Reshaping a minibinder against a bacterial DUF5678 domain

The surface this binder covers runs across the target's N-terminus, the start of its first helix, and a loop and helix farther along the chain. It mixes exposed backbone, aromatic rings and lysines. The target is a bacterial DUF5678 domain-containing protein, and the binder has 84 residues and meets it with two helices.

Target sequence: MAAKYLQLFQLMLKENESILSNFKLLHDKYALDPNTYQDQYNLEGEKVMEVIRKYEDMLTLHTENSGFGKYAANLSDKFRGACKLIYPKLDFIGVKRD

Starting binder: SAEEELEKFLEHLEELVSELEQAIAEAKSPEEYPNMVLMYDEAADGLKHAYEHAEKNGIEPSPLLISLKERAAEAKRRLEEMAQ

The two are predicted to dock like this:
């Protein structure tokens, strides 16, 4: 049994294994050579962000309708932290380079 | 209403505390300790927000809320004993 945000994170990894493992390969290439991979990283990263937001929304469902928005934000921050342990460059999806 | 929001949130908290209590009771190895600490942290944060919500809205803490706080405190003590 795990913390709720970790339960949802692990469910996300299980249910989306193909897209997330393929993205890990691209992410690691991007981390080594951002200029070459930024466009591909943004394109594939947008698909991954849709998945991440889906599970983040599921995590906060009970609190969104209850007026506990700060608690929900804390859970979302922890969920995003778990994502960033796998994808340290997650926040660089959508970056524009000259 | 504020009372209905709190009652629904207490259902969520009861789940968190019950799962933590079960994880502690079923623990078989030290490797499970870091996860149980994270489970406690989630419950403790939820309890803090429940008490703040009650205070902001003039709601007296219910017997359930008080019980959940006491159960979480006992769970924390058991986790600390396991760490020794």
């Amino acid at each position: 049994m795990a913390a709720k945000y970790l339960q949802l994170f692990q469910l996300m990894l299980k249910e989306n294994e193909s897209i997330l493992s393929n993205f890990k390969l691209l992410h690691d290439k991007y981390a080594l050579d951002p200029n070459t991979y930024q466009d591909q990283y943004n394109l594939e990263g947008e698909k991954v962000m849709e998945v991440i937001r889906k599970y983040e929304d599921m995590l906060t469902l009970h609190t969104e309708n209850s007026g506990f928005g700060k608690y929900a934000a804390n859970l979302s921050d922890k969920f995003r932290g778990a994502c960033k342990l796998i994808y340290p460059k997650l926040d660089f999806i959508g970056v524009k380079r000259d | 209403s504020a009372e209905e929001e709190l009652e629904k949130f207490l259902e969520h908290l009861e789940e968190l505390v019950s799962e933590l209590e079960q994880a502690i009771a079923e623990a078989k190895s030290p490797e499970e300790y870091p996860n149980m600490v994270l489970m406690y942290d989630e419950a403790a944060d939820g309890l803090k927000h429940a008490y703040e919500h009650a205070e902001k809205n003039g709601i007296e803490p219910s017997p359930l809320l008080i019980s959940l706080k006491e159960r979480a405190a006992e769970a924390k003590r058991r986790l600390e004993e396991m760490a020794q």

Every structure and binding outcome here is a computational estimate, and none has been measured. Swaps are always in the binder. Each variant is built from, and compared with, the reference, meaning the best design so far.

1. Problem: Do Phe9Ile and His53Ile make this a better binder? Solution: No, a far worse one is predicted. In the reference, Phe9 on helix 1 lies against target Thr63, Phe68 and Tyr71, while His53 on helix 2 touches that same Phe68. The variant has no reliable modelled placement. Losing two flat rings may spoil the fit, but their effects cannot be separated here, and neither swap is kept.

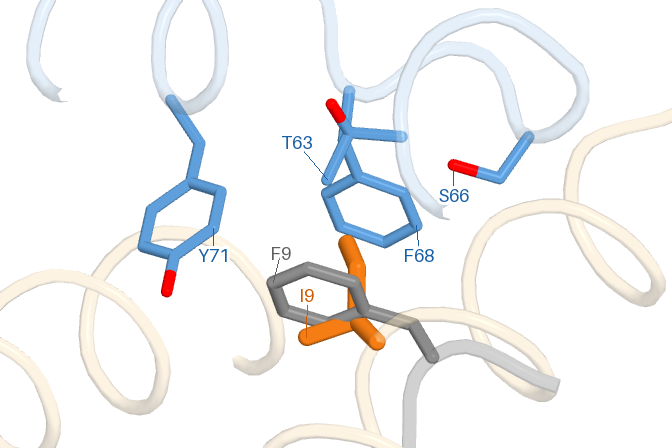
Phe9Ile, overlaid on the reference pose near target Thr63, Phe68 and Tyr71, with the old side chain gray, the new one orange and target residues blue. Throughout, dashed lines are the polar contacts of just the one model drawn; some don't hold up in repeat predictions, and the text doesn't count them.

2. Problem: Is Phe9Val expected to increase affinity for the target? Solution: No; a large decrease is expected. This swap alone leaves the complex without a dependable pose. Valine is hydrophobic, but it is short and branches next to the backbone, so it probably cannot fill the space by target Thr63, Phe68 and Tyr71. Phe9 stays.

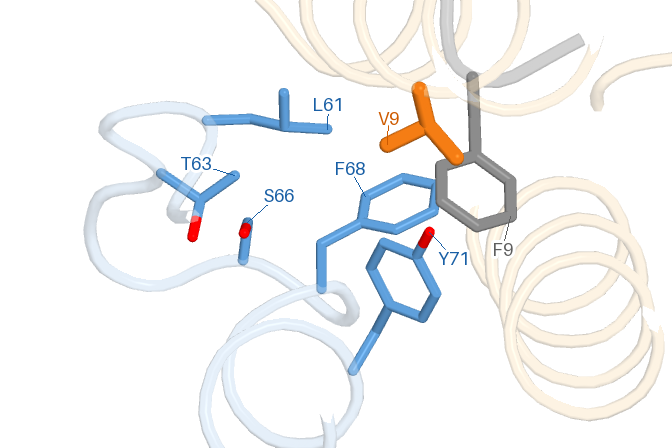
Phe9Val beside target Thr63, Ser66, Phe68 and Tyr71.

3. Problem: Could you check whether His53Phe gives the target a stronger partner than the reference? Solution: No, a roughly equivalent one is predicted. The new ring keeps the contact with target Phe68 and adds one with Gly67. Either ring seems to serve here, and the reference keeps its histidine.

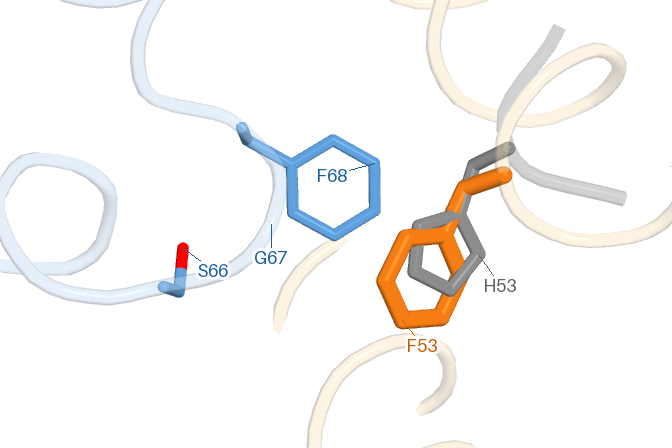
His53Phe beside target Ser66, Gly67 and Phe68.

4. Problem: Does Asn35Val make this a better binder? Solution: No, a worse one is predicted. Asn35 on helix 2 hydrogen-bonds to the backbone of target Met1 and Ala3 and rests against Ala2. Valine keeps only the Ala2 contact, and binder Asp45 also stops packing against target Tyr71. Exposed backbone probably needs a polar partner, so Asn35 remains.

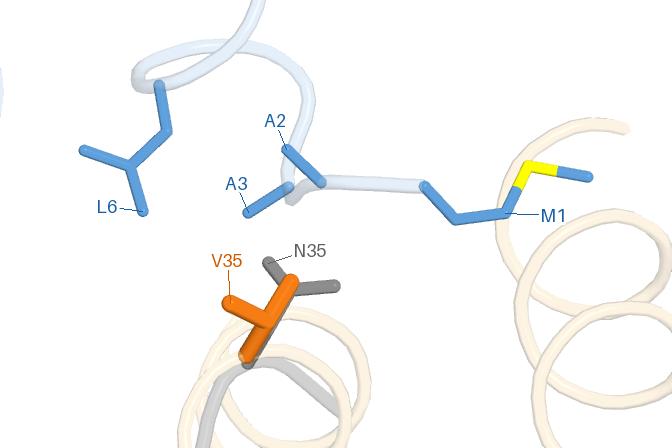
Asn35Val beside target Met1, Ala2, Ala3 and Leu6.

5. Problem: Are Glu5His and Leu16Phe expected to increase affinity? Solution: No; a large decrease is expected. On helix 1 of the reference, Glu5 touches target Ser66 and Leu16 leans on target Lys4. With both replaced, the model finds no convincing arrangement. A ring at 16 might crowd the lysine, though either swap could be responsible. Both are dropped.

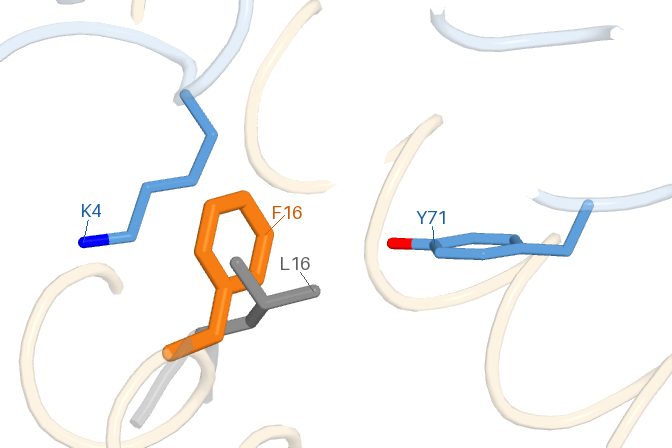
Leu16Phe, overlaid on the reference pose near target Lys4 and Tyr71.

6. Problem: Do Glu19Asn and Met39Leu give the target a stronger partner? Solution: No, a much weaker one is predicted. Glu19 on helix 1 makes a salt bridge with target Lys4, hydrogen-bonds to Gln7 and touches Met1. Met39 on helix 2 lies across the target's first three residues. The variant's placement is uncertain. Asparagine gives up charge and reach, and leucine is less flexible than methionine; either could loosen the hold on the N-terminus. The reference stands.

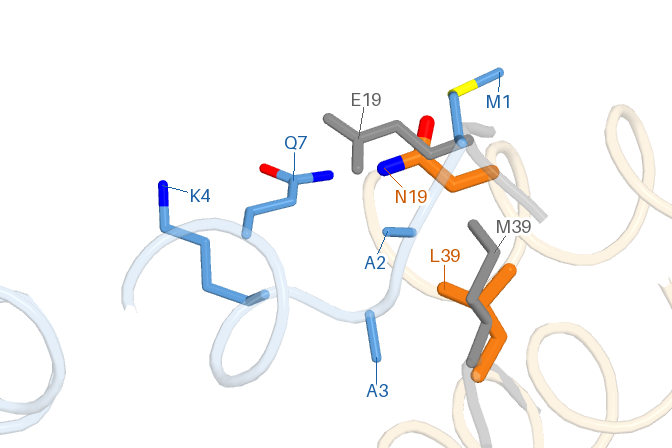
Met39Leu and Glu19Asn beside target Met1, Ala2, Ala3, Lys4 and Gln7.

7. Problem: Do Leu16Tyr and Glu42Ser make this a better binder? Solution: No, a far worse one is predicted. Glu42 on helix 2 hydrogen-bonds to the backbone of target Lys4 and Tyr5 and packs against Ala3, Lys4 and Leu75. A carboxylate suits the free backbone NH groups at the start of a helix, and serine is probably too short to substitute. But tyrosine also replaces the leucine beside target Lys4, and no trustworthy pose emerges to apportion the loss. Neither swap is retained.

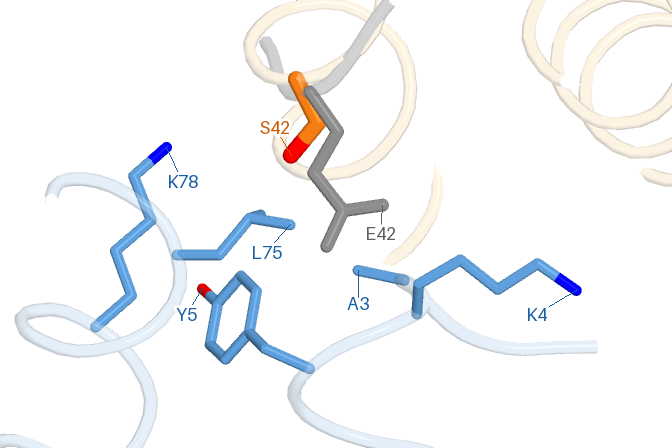
Glu42Ser, overlaid on the reference pose near target Ala3, Lys4, Tyr5 and Leu75.

8. Problem: Are Glu5Ser and Leu16Tyr expected to increase affinity? Solution: No; a large decrease is expected. The new residues still touch the old partners, target Ser66 and Lys4 respectively. The losses lie elsewhere: binder His12 parts from target Tyr71, and binder Glu42 from target Leu75. The bulky tyrosine may push the interface out of register, although it is never tested alone. We keep the reference.

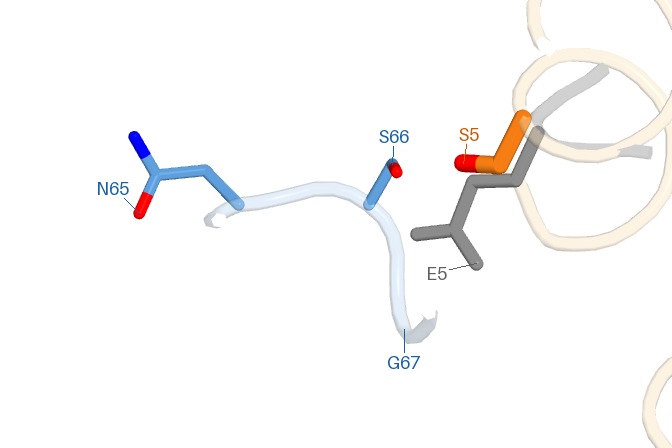
Glu5Ser beside target Asn65, Ser66 and Gly67.

9. Problem: Do Leu16Ala and Asp45Leu give the target a stronger partner? Solution: No, a weaker one is predicted. Alanine no longer holds a contact with target Lys4. On helix 2, Leu45 touches target Tyr71 and Asn74 but cannot make the aspartate's hydrogen bond to Asn74. Either loss could account for the decline, and both swaps are set aside.

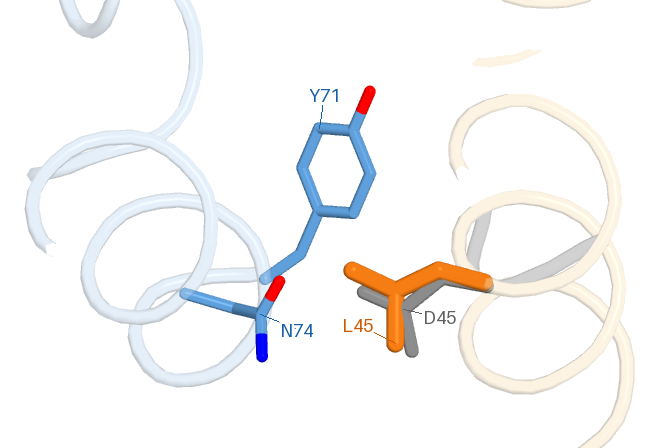
Asp45Leu beside target Tyr71 and Asn74.

10. Problem: Do Leu16Gln and Leu38Val make this a better binder? Solution: No, a far worse one is predicted. Gln16 trades packing against target Lys4 for a hydrogen bond to Tyr71. On helix 2, Leu38 only grazes target Ala3, Tyr5 and Leu6, whereas valine settles against Ala3. Meanwhile binder Glu42 loses its packing with target Lys4 and its bond to the Tyr5 backbone, and binder Asp45 loses its packing with target Tyr71. The new contacts apparently cannot repay these losses, so the reference is unchanged.

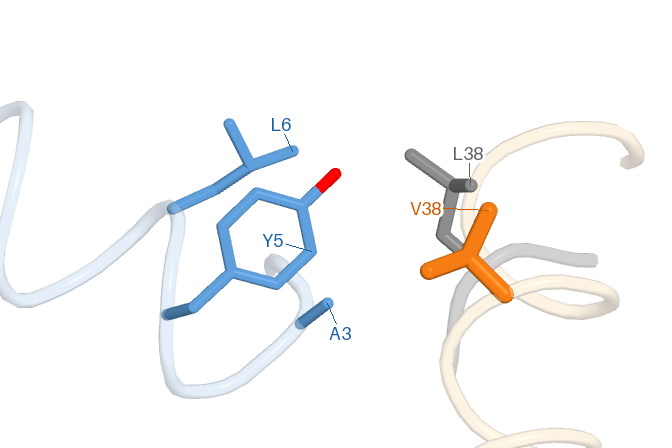
Leu38Val beside target Ala3, Tyr5 and Leu6.

11. Problem: Are Phe9Tyr and His53Phe expected to increase affinity? Solution: No; a large decrease is expected, and the binder has no clear modelled position. Since His53Phe alone changes little, suspicion falls on Tyr9. Its hydroxyl may find neither room nor a partner among target Thr63, Phe68 and Tyr71. The pair is discarded.

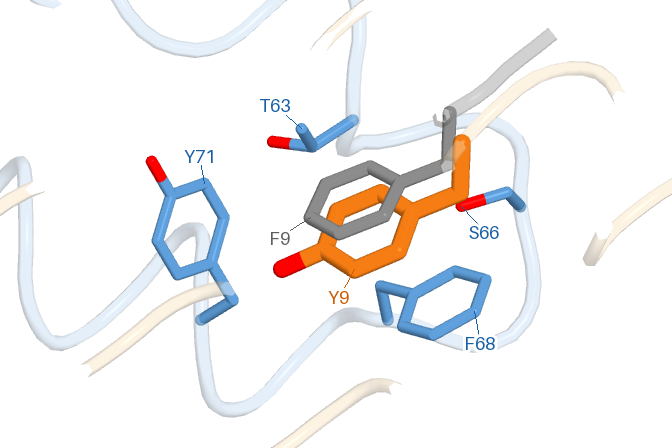
Phe9Tyr beside target Thr63, Ser66, Phe68 and Tyr71.

12. Problem: Do His12Thr and Gln22Tyr give the target a stronger partner? Solution: No, a roughly equivalent one is predicted. On helix 1, His12 packs against and hydrogen-bonds to target Tyr71, while Gln22 just brushes target Met1. Neither replacement makes a lasting contact. This suggests that the histidine's hydrogen bond contributes little overall. The reference stays.

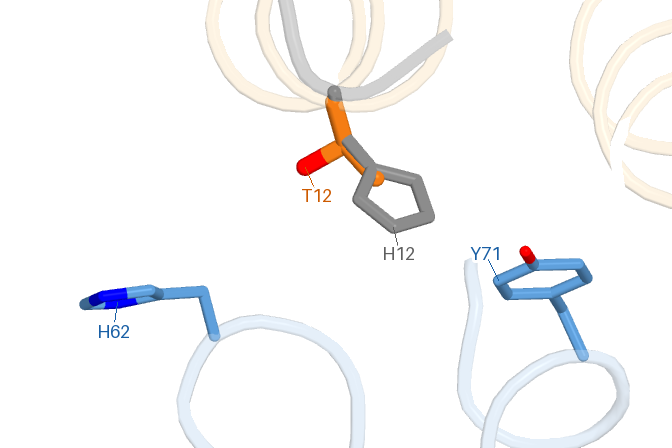
His12Thr beside target His62 and Tyr71.

13. Problem: Does His12Phe make this a better binder? Solution: Yes, it is predicted to. Phenylalanine gives up the hydrogen bond but packs against target Thr63 as well as Tyr71, and the backbone of binder Glu42 gains a hydrogen bond to target Tyr71. A larger, nonpolar ring appears to fill this spot better than histidine. This variant becomes the reference.

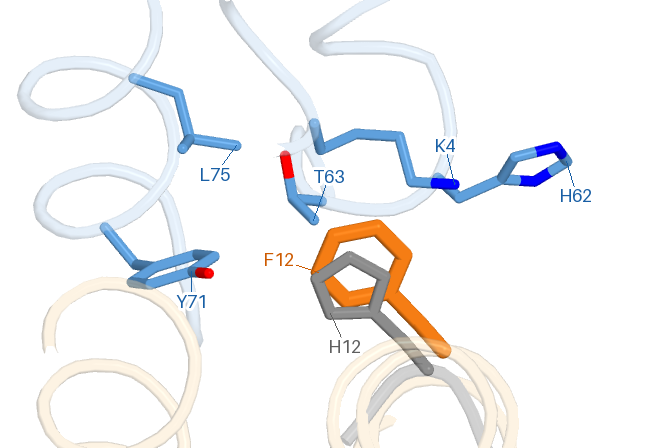
His12Phe beside target Lys4, His62, Thr63, Tyr71 and Leu75.

14. Problem: Are Glu42Phe and Ala50Val expected to increase affinity? Solution: No; a large decrease is expected, with no credible pose. A phenyl ring cannot reproduce the glutamate's bonds to the backbone of target Lys4 and Tyr5. That seems the likelier cause, since Ala50 on helix 2 scarcely reaches target Phe68, but the valine is not tested separately. Neither swap goes forward.

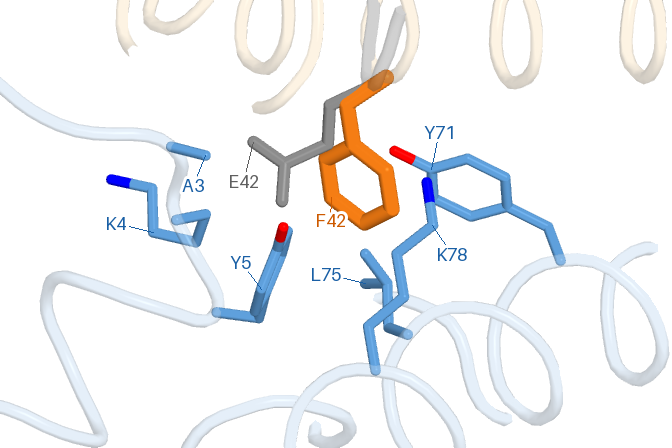
Glu42Phe, overlaid on the reference pose near target Ala3, Lys4, Tyr5, Tyr71 and Leu75.

15. Problem: Do Leu38Asp and Ala50Met give the target a stronger partner? Solution: Yes, a stronger one is predicted. Two marginal positions now engage. Asp38 packs against and hydrogen-bonds to target Tyr5 and forms a salt bridge with Lys78, while the long Met50 reaches target Phe68. Binder Glu5, Leu6 and Lys8 gain contacts with target Asn65, Phe68 and His62 respectively, although binder His49 leaves that phenylalanine. Both charge pairing and added packing plausibly help, and the two swaps enter the reference together.

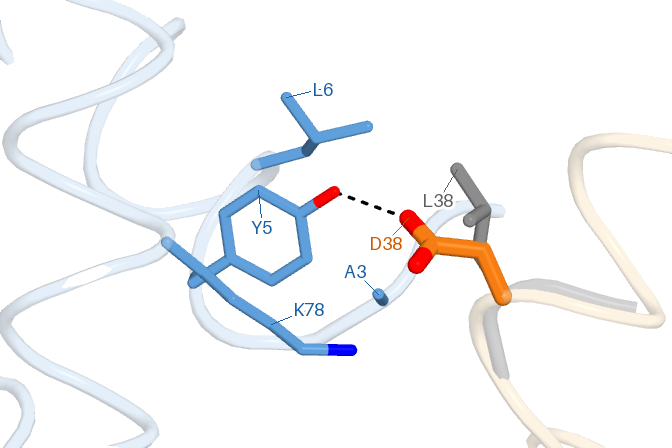
Leu38Asp beside target Ala3, Tyr5, Leu6 and Lys78.

16. Problem: Do Phe9Leu and Met50Pro make this a better binder? Solution: No, it is predicted to be about the same. Leu9 retains target Phe68 and Tyr71 but loses Thr63, and both Pro50 and binder Leu6 lose touch with target Phe68. In exchange, binder Phe12 reaches target His62 and binder Leu13 reaches target Tyr71. Leucine, branching farther out than valine or isoleucine, may fit well enough with Phe12 nearby. The contacts do not explain why a helix-disrupting proline is tolerated. Neither swap is adopted.

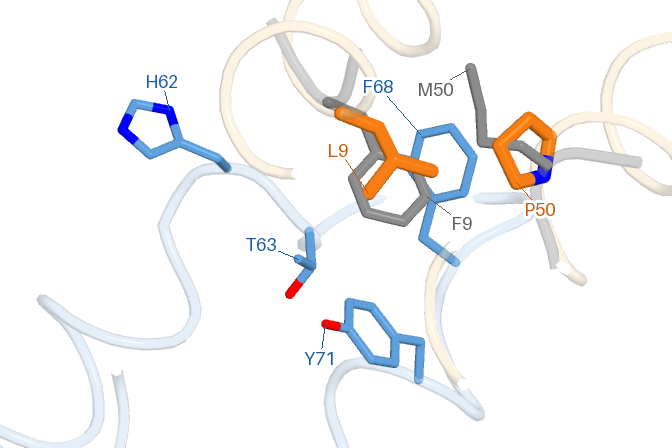
Phe9Leu and Met50Pro beside target His62, Thr63, Phe68 and Tyr71.

The best design overall is variant 15, carrying His12Phe, Leu38Asp and Ala50Met. It is predicted to bind far better than the starting design, and its interface is modelled with confidence.

Final binder: SAEEELEKFLEFLEELVSELEQAIAEAKSPEEYPNMVDMYDEAADGLKHMYEHAEKNGIEPSPLLISLKERAAEAKRRLEEMAQ

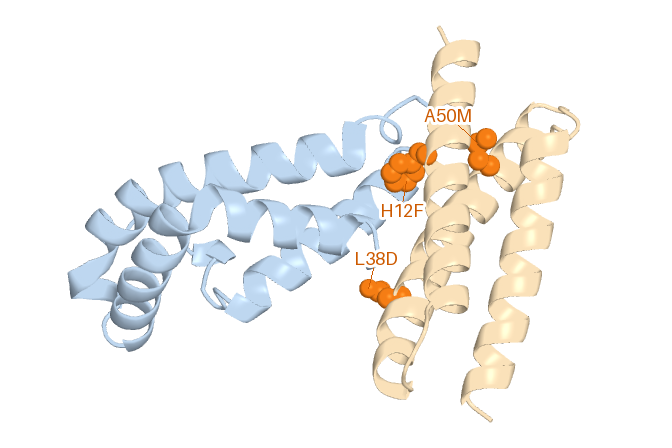
The final complex, with the target pale blue, the binder pale orange and the side chains changed from the start as orange spheres.

What does this target want? Around its Thr63, Phe68 and Tyr71, the predictions favor hydrophobic packing from phenylalanines at binder positions 9 and 12. Leucine at 9 is tolerated in the one combination tried, whereas variants with valine, isoleucine or tyrosine there fare badly. Position 53 accepts histidine or phenylalanine. Methionine at 50 adds packing but may be dispensable.

Around the target's N-terminus, the predictions favor well-placed polar groups on the binder: Asn35 and Glu42 for the exposed backbone, Glu19 for target Lys4 and Gln7, and Asp38 for target Tyr5 and Lys78. They also favor keeping binder Met39 over the first target residues, Leu16 against target Lys4, and Asp45 bonded to target Asn74. Of the positions in this paragraph, only 35 is changed on its own, so the rest are less certain. The models argue against altering the leucine at 16, shrinking position 9 to valine, or replacing the side chains that bond to target backbone with hydrophobic ones.